The surface in question lies on an Asp23/Gls24 family envelope stress response protein from Bacillaceae. It comprises a short, largely hydrophobic helix, the neighbouring strands, and loops rich in charged residues. The binder is an antibody Fv, with its heavy chain (HC) and light chain (LC) each numbered sequentially.

Target sequence: MALKMRRSVVGMVRKSLENGSLYIKNDVLAMIASICAEETEGVTIVSGLKDGVSSILHRNFHKNGITVIEEEEGIALEVKIAVEYGLEIKKTCERLQQAILHEIKSMTDISVSSLTIKVEGLTNSKVLVTN

Starting Fv: VH: DVQLQESGPSLVKPSQTLSLTCSVTGDSVADDGWSWIRKFPGNRLEYMGFVNDELQIYYNPSLKSRISITRDTSKNQYYLDLNSVTTEDTATYYCANILSDYWGQGTLVTVSA VL: DIVLTQSPATLSVTPGNSVSLSCRASQSVDRYFHWYQQKSHESPRLLIKYISRRASGIPSRFSGSGSGTDFTLSINSVETEDFGMYFCQQTDAGALTFGGGTKLEIK

In silico complex, binder last:
Amino acid sequence: MALKMRRSVVGMVRKSLENGSLYIKNDVLAMIASICAEETEGVTIVSGLKDGVSSILHRNFHKNGITVIEEEEGIALEVKIAVEYGLEIKKTCERLQQAILHEIKSMTDISVSSLTIKVEGLTNSKVLVTN
Amino acid sequence: DVQLQESGPSLVKPSQTLSLTCSVTGDSVADDGWSWIRKFPGNRLEYMGFVNDELQIYYNPSLKSRISITRDTSKNQYYLDLNSVTTEDTATYYCANILSDYWGQGTLVTVSA
Amino acid sequence: DIVLTQSPATLSVTPGNSVSLSCRASQSVDRYFHWYQQKSHESPRLLIKYISRRASGIPSRFSGSGSGTDFTLSINSVETEDFGMYFCQQTDAGALTFGGGTKLEIK
């Protein structure tokens, strides 16, 4: 029922239930991804908002570094991160990707058609954290 | 079945205010965001501005002090006011929802003395 | 502002052949890039959203691709109903901007 989603409130994903409908805000989906990133060693979310116009227009978590795009059959995600200096970037990103895909499927049963991870920088957070 | 229809004057004199109405049927004005877009005689499109479902507003910087976009949920309409028009504001004006899935048919507004 | 430059300005094609329309951005555009079609005496119509996703009801012969500053709309096996204007748009940053358009016309 792809056409049902066009009636929903902007920024929400709709799923059919046996006796009605479930609406999940994009904010909730972004929060799941953010929590996954916080729990992944060596990953820091980069808040890479270009300006307020884009965030108002798309009603997403640009300032949290996570973008949720509604699709007819689920969502697409983009996550901007920094990786701790010294870690294997590919392996770290694969762990993050697996965590996000698992949690969204587990908590919401929403299909994720693509999950793009953009590495925007490096951190030396071990020094900053010990302070 | 969301439908949008522009209404308003087709001729406006320079220095006056251009006021257009978009009537929305098949959806509530409160449940989406709404835009005004215009097409100049050279086939150039300009995004004029929007108001979203949380009443946040964007205006194109080229129009900033001249433009106002408002809505009236009781009439299920939203509006464009463009102050101090010149002949360079002659264009076809379209209303559309914020993600541009639905467009009105367009209304040609000529600014002429 | 991000300037979108479309090329060519006019593209003549015999129905049945395939074409590609180019849009180049003055700055990198991150996902929020869209394509519109406008036929004579009609309103614009959303074709492709978010670089590569067809809008509802758009035939599969239309596809979008690109990243960074270079974006392409492809029409496989052009049909007579496809002639008209095509515009790119970015909604990523700054003033929301359209390209200058490409006119697709019969050869």
């Amino acid at each position: 029922m792809a056409l049902k989603m066009r009636r929903s409130v902007v920024g929400m994903v709709r799923k059919s239930l046996e006796n009605g409908s479930l609406y999940i805000k994009n904010d909730v989906l972004a929060m799941i991804a953010s929590i996954c990133a916080e729990e992944t060693e060596g990953v820091t979310i980069v808040s890479g908002l270009k300006d307020g116009v884009s965030s108002i227009l798309h009603r997403n978590f640009h300032k949290n570094g996570i973008t949720v795009i509604e699709e007819e059959e689920g969502i697409a995600l983009e996550v901007k991160i920094a990786v701790e200096y010294g870690l294997e970037i590919k392996k770290t990103c694969e762990r993050l990707q697996q965590a996000i895909l698992h949690e969204i499927k587990s908590m919401t049963d929403i299909s994720v058609s693509s999950l793009t991870i953009k590495v925007e920088g490096l951190t030396n957070s071990k020094v900053l954290v010990t302070n | 079945d969301v439908q949008l229809q522009e209404s308003g004057p087709s001729l406006v004199k320079p220095s006056q205010t251009l006021s257009l109405t978009c009537s929305v049927t098949g959806d509530s004005v409160a449940d989406d965001g709404w835009s005004w877009i215009r097409k100049f005689p050279g086939n150039r499109l300009e995004y004029m501005g929007f108001v979203n479902d949380e009443l946040q507003i964007y205006y194109n910087p080229s129009l900033k002090s001249r433009i106002s976009i408002t809505r009236d949920t009781s009439k299920n309409q939203y509006y464009l006011d463009l102050n101090s028009v010149t002949t360079e504001d002659t264009a076809t004006y379209y209303c559309a929802n914020i993600l541009s899935d639905y467009w009105g048919q367009g209304t040609l507004v000529t600014v002429s003395a | 502002d991000i300037v979108l430059t479309q090329s060519p300005a006019t593209l003549s094609v015999t129905p049945g052949n395939s074409v590609s329309l180019s849009c180049r951005a003055s700055q990198s555009v991150d996902r929020y890039f869209h394509w519109y079609q406008q036929k004579s005496h009609e309103s614009p119509r959303l074709l492709i959203k978010y670089i590569s996703r067809r809008a509802s009801g758009i035939p599969s012969r239309f596809s979008g691709s690109g990243s960074g500053t270079d974006f392409t709309l492809s029409i496989n096996s052009v049909e007579t109903e496809d002639f008209g204007m095509y515009f790119c748009q970015q909604t990523d940053a700054g003033a929301l901007t359209f390209g200058g358009g490409t006119k697709l016309e019969i050869k």

All structures and binding outcomes here are computed predictions, and none comes from an experiment. Each variant is built on the template, the best design so far, and compared with it. The first template is the starting Fv, which has no reliable predicted placement on the target.

## Variant 1: HC D32E and LC D30S

The variant carrying HC D32E and LC D30S shows reduced predicted binding. The first mutation lengthens an acidic side chain in CDR-H1, and the second removes a negative charge from CDR-L1. Neither design docks convincingly, so contacts cannot explain the decline.

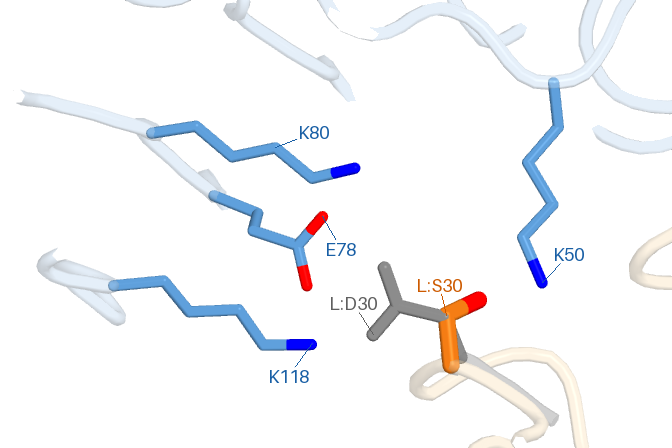
LC D30S, with the old side chain in gray, the new one in orange, and target K50, E78, K80 and K118 in blue. In every panel, a dashed line is a polar contact in that particular model; the text follows the consensus of the predictions, so the two can differ.

## Variant 2: LC D92H

Engineered into the template, LC D92H is predicted to loosen binding. A CDR-L3 carboxylate becomes a bulkier, mostly neutral ring. The lost charge may matter, but the placement is too uncertain to identify a partner.

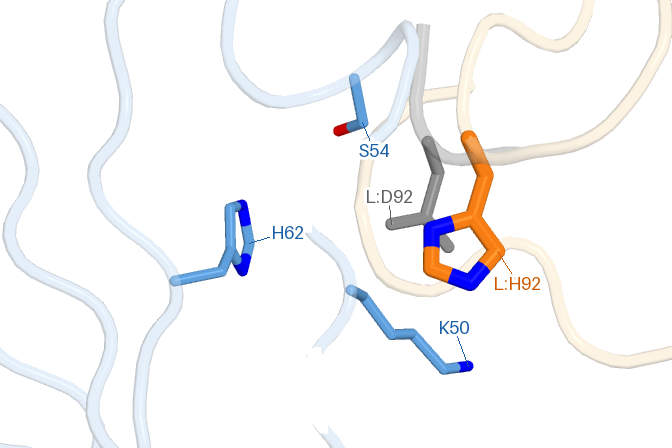
LC D92H with target K50, S54 and H62.

## Variant 3: HC L99Q

With HC L99Q, predicted binding moves downward. Glutamine puts a polar amide in place of a hydrophobic CDR-H3 side chain, with no dependable contacts to interpret before or after.

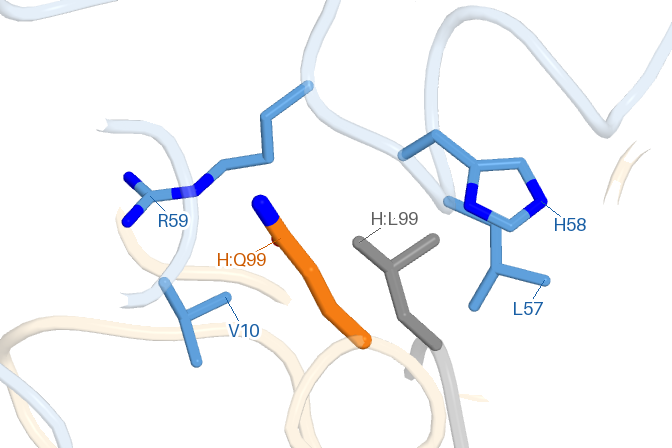
HC L99Q with target V10, L57, H58 and R59, the template superimposed on the variant's pose.

## Variant 4: HC E54D

Modelling estimates that HC E54D leaves binding about the same. This CDR-H2 mutation keeps the charge and shortens the side chain by one methylene. The docking remains unresolved, and the template stays.

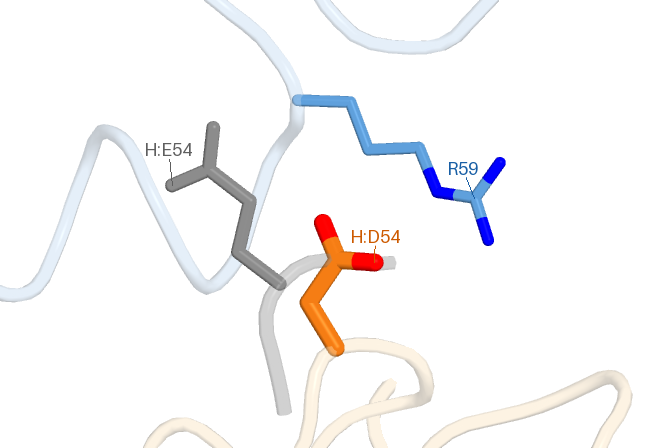
HC E54D with target R59.

## Variant 5: LC Y50Q, R53H and S56N

The variant combining LC Y50Q, R53H and S56N shows weaker computed binding. CDR-L2 loses a tyrosine ring and a positive charge, and trades a hydroxyl for an amide. No stable placement emerges, and the effects cannot be separated.

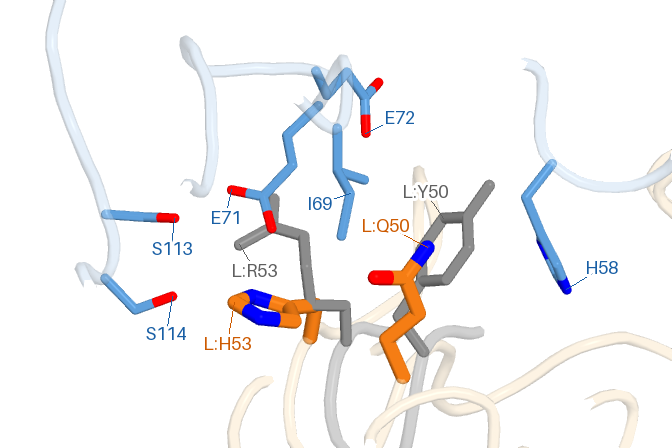
LC R53H and Y50Q with target H58, I69, E71, E72 and S114.

## Variant 6: HC D53E and LC G94Y

Introduced together, HC D53E and LC G94Y are expected to loosen binding. One lengthens a CDR-H2 acid, and the other replaces a flexible CDR-L3 glycine with a large ring. Crowding is conceivable, but the geometry is too uncertain to show it. The starting Fv remains the template.

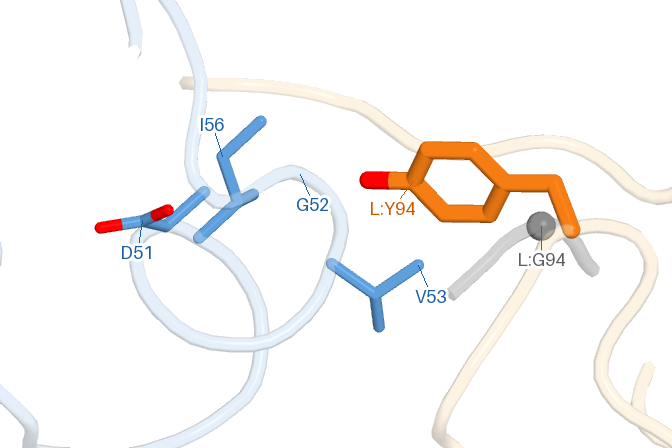
LC G94Y with target D51, G52, V53 and I56.

## Variant 7: HC E54D, LC R31S and LC S56W

With HC E54D, LC R31S and LC S56W, predicted binding moves sharply upward. The Fv now adopts a well-defined pose. HC D54 rests against target R59, LC S31 in CDR-L1 hydrogen-bonds to target E78, and LC W56 in CDR-L2 lies against target E72.

Serine may fit against the target strand more easily than a long arginine, while tryptophan offers a broad contact surface. HC E54D alone makes little difference in variant 4, which points toward the LC mutations without distinguishing between them. All three enter the new template.

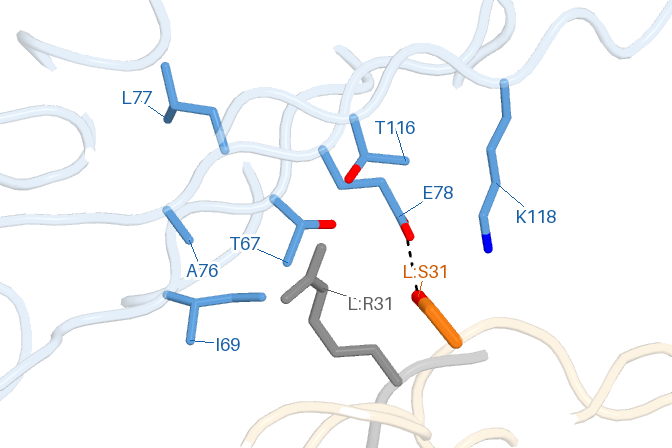
LC R31S with target T67, I69, E78, T116 and K118.

## Variant 8: HC Y58L

The calculations estimate that HC Y58L greatly diminishes binding. In the template, this CDR-H2 tyrosine sits against V53 of the target helix. With leucine, the Fv no longer docks reliably. Hydrophobicity alone therefore seems insufficient, and the ring's reach or flat shape probably matters. Tyrosine is retained.

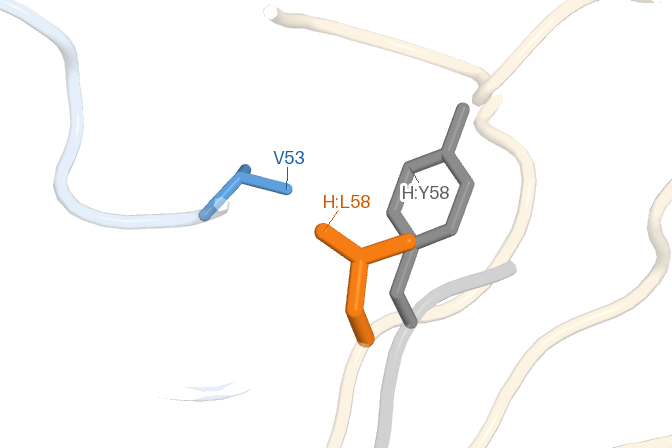
HC Y58L with target V53.

## Variant 9: LC Y32I and G94K

The variant with LC Y32I and G94K shows greatly reduced predicted binding. LC Y32 in CDR-L1 nestles against target L49, H58 and T67 and hydrogen-bonds to target H62 and T67. Isoleucine, lacking both ring and hydroxyl, keeps only the H58 contact. The backbone of LC G94 hydrogen-bonds to target D51, whereas lysine merely grazes target V53.

Elsewhere, hydrogen bonds to target K50, N60 and E78 disappear, and new contacts with target R7, V53 and S54 apparently fail to compensate. Either mutation could be responsible, and neither is kept.

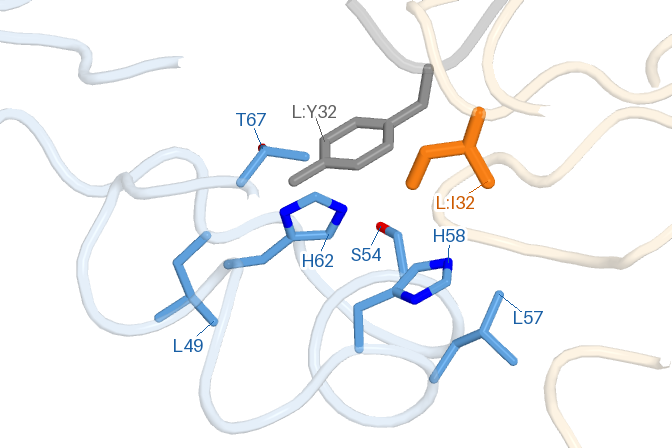
LC Y32I with target L49, H58, H62 and T67.

## Variant 10: HC L99Q and LC R53H

Engineered into the template, HC L99Q and LC R53H are predicted to tighten binding. HC Q99 preserves leucine's contact with target F61 and adds a hydrogen bond to the backbone of target L57. LC H53 still meets target I69, but replaces arginine's salt bridge to target E71 with a hydrogen bond and gives up target A76 and S114. HC contacts with target V10, I56 and N60 also lapse.

The new backbone bond may help, although neither mutation is isolated here. HC L99Q is unfavorable in variant 3, and LC R53H belongs to the unfavorable variant 5, so their value may depend on each other or on an established pose. Both are carried forward.

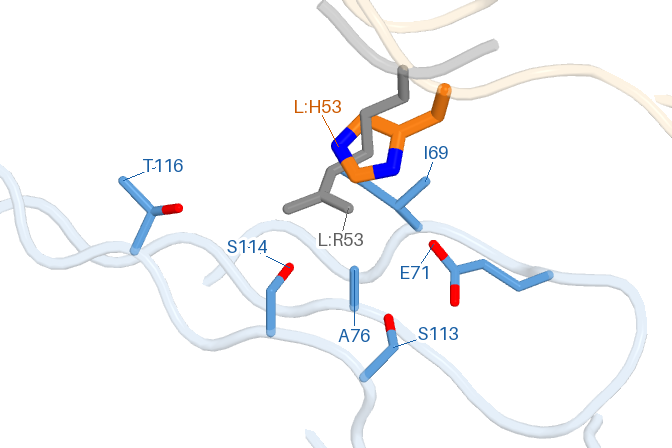
LC R53H with target I69, E71, A76 and S114.

## Variant 11: LC K49T

With LC K49T, predicted binding moves steeply downward. This framework lysine hydrogen-bonds to the backbone of target E70. Threonine, presumably too short to span the gap, makes no lasting target contact. A new hydrogen bond from LC S31 to target K118 does not rescue the variant, and lysine stays.

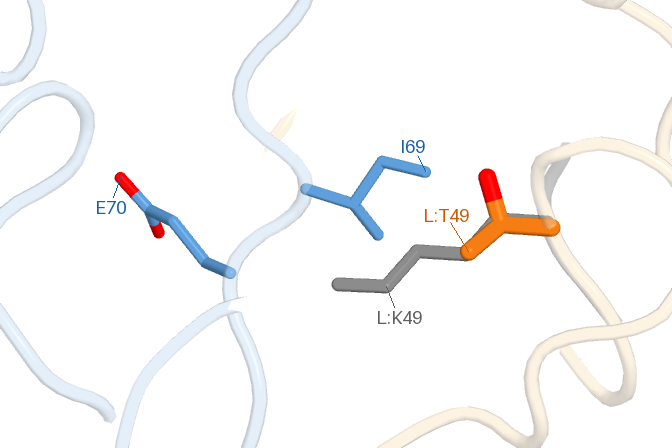
LC K49T with target I69 and E70.

## Variant 12: LC A93H

Modelling indicates that LC A93H leaves binding essentially unchanged. Both side chains lean on target K50 from CDR-L3, so the larger ring seems to add little. LC S28 loses its backbone hydrogen bond to target K50, and LC Y32 loses its packing against target T67, without evident net cost. The template keeps alanine.

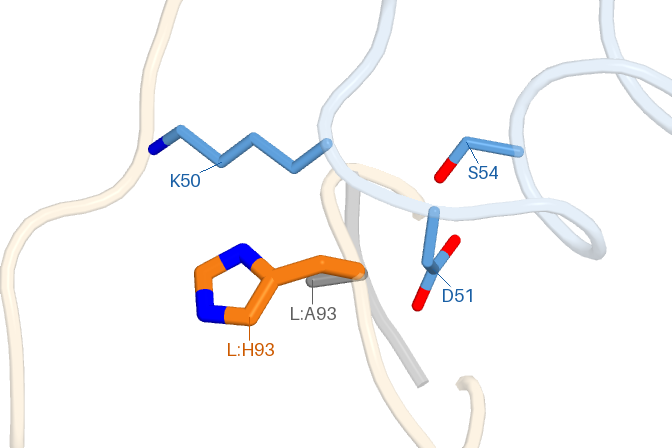
LC A93H with target K50, D51 and S54.

## Variant 13: HC D54G and LC W56E

The variant carrying HC D54G and LC W56E shows reduced computed binding. HC D54 only brushes target R59 in this template, and glycine has no persistent contact. LC W56 lies against target M5 and E72, whereas glutamate loses M5 and sets its negative charge beside E72. Lost packing and repulsion are plausible causes, though the glycine may contribute. Neither mutation is kept.

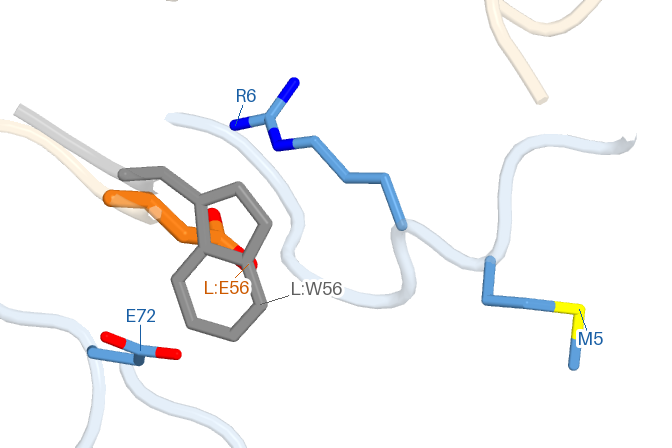
LC W56E with target M5, R6 and E72.

## Variant 14: HC D101E

Placed in the template, HC D101E is predicted to tighten binding. The CDR-H3 aspartate has no consistent target contact, and the longer glutamate approaches target E70, a like-charge pairing that does not explain the gain.

The benefit may be indirect. HC D32 regains its contact with target V10, and HC N52 and D53 recover hydrogen bonds to the target I56 backbone and N60, respectively. HC Q99 meanwhile loses its bond to target L57. The mutation is retained.

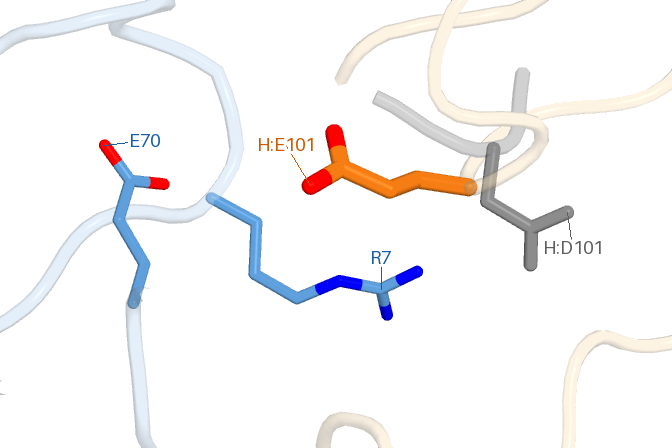
HC D101E with target R7 and E70.

## The resulting interface

Variant 14 is the best design overall, with a confidently modelled interface and far better predicted binding than the starting Fv. It carries HC E54D, L99Q and D101E, and LC R31S, R53H and S56W.

Final Fv: VH: DVQLQESGPSLVKPSQTLSLTCSVTGDSVADDGWSWIRKFPGNRLEYMGFVNDDLQIYYNPSLKSRISITRDTSKNQYYLDLNSVTTEDTATYYCANIQSEYWGQGTLVTVSA VL: DIVLTQSPATLSVTPGNSVSLSCRASQSVDSYFHWYQQKSHESPRLLIKYISHRAWGIPSRFSGSGSGTDFTLSINSVETEDFGMYFCQQTDAGALTFGGGTKLEIK

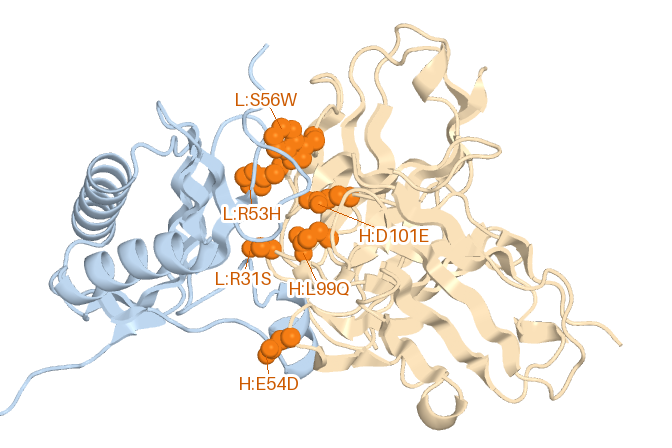
The whole final complex, with the target in pale blue, the binder in pale orange, and side chains that differ from the start as orange spheres.

The predictions favor aromatic and hydrophobic cover for the target helix. HC Y58 meets target V53, LC Y32 meets target H58 while hydrogen-bonding nearby, and HC F50, HC I98 and LC L96 gather around target L57. Along the strands and adjoining loops, they favor a small polar residue at LC 31, a long hydrogen-bond donor at LC 49, and rings at LC 50, 53 and 56. Acids complement the target's basic residues: LC D30 pairs with target K80 and K118, LC D92 with target K50, and HC D53 with target R59. In this setting, glutamine at HC 99 and glutamate at HC 101 suit CDR-H3.

Single mutations argue most clearly against losing the ring at HC 58, the reach at LC 49 or the acid at LC 92. Combined mutations also caution against replacing LC Y32, adding bulk at LC 94, or placing an acid at LC 56.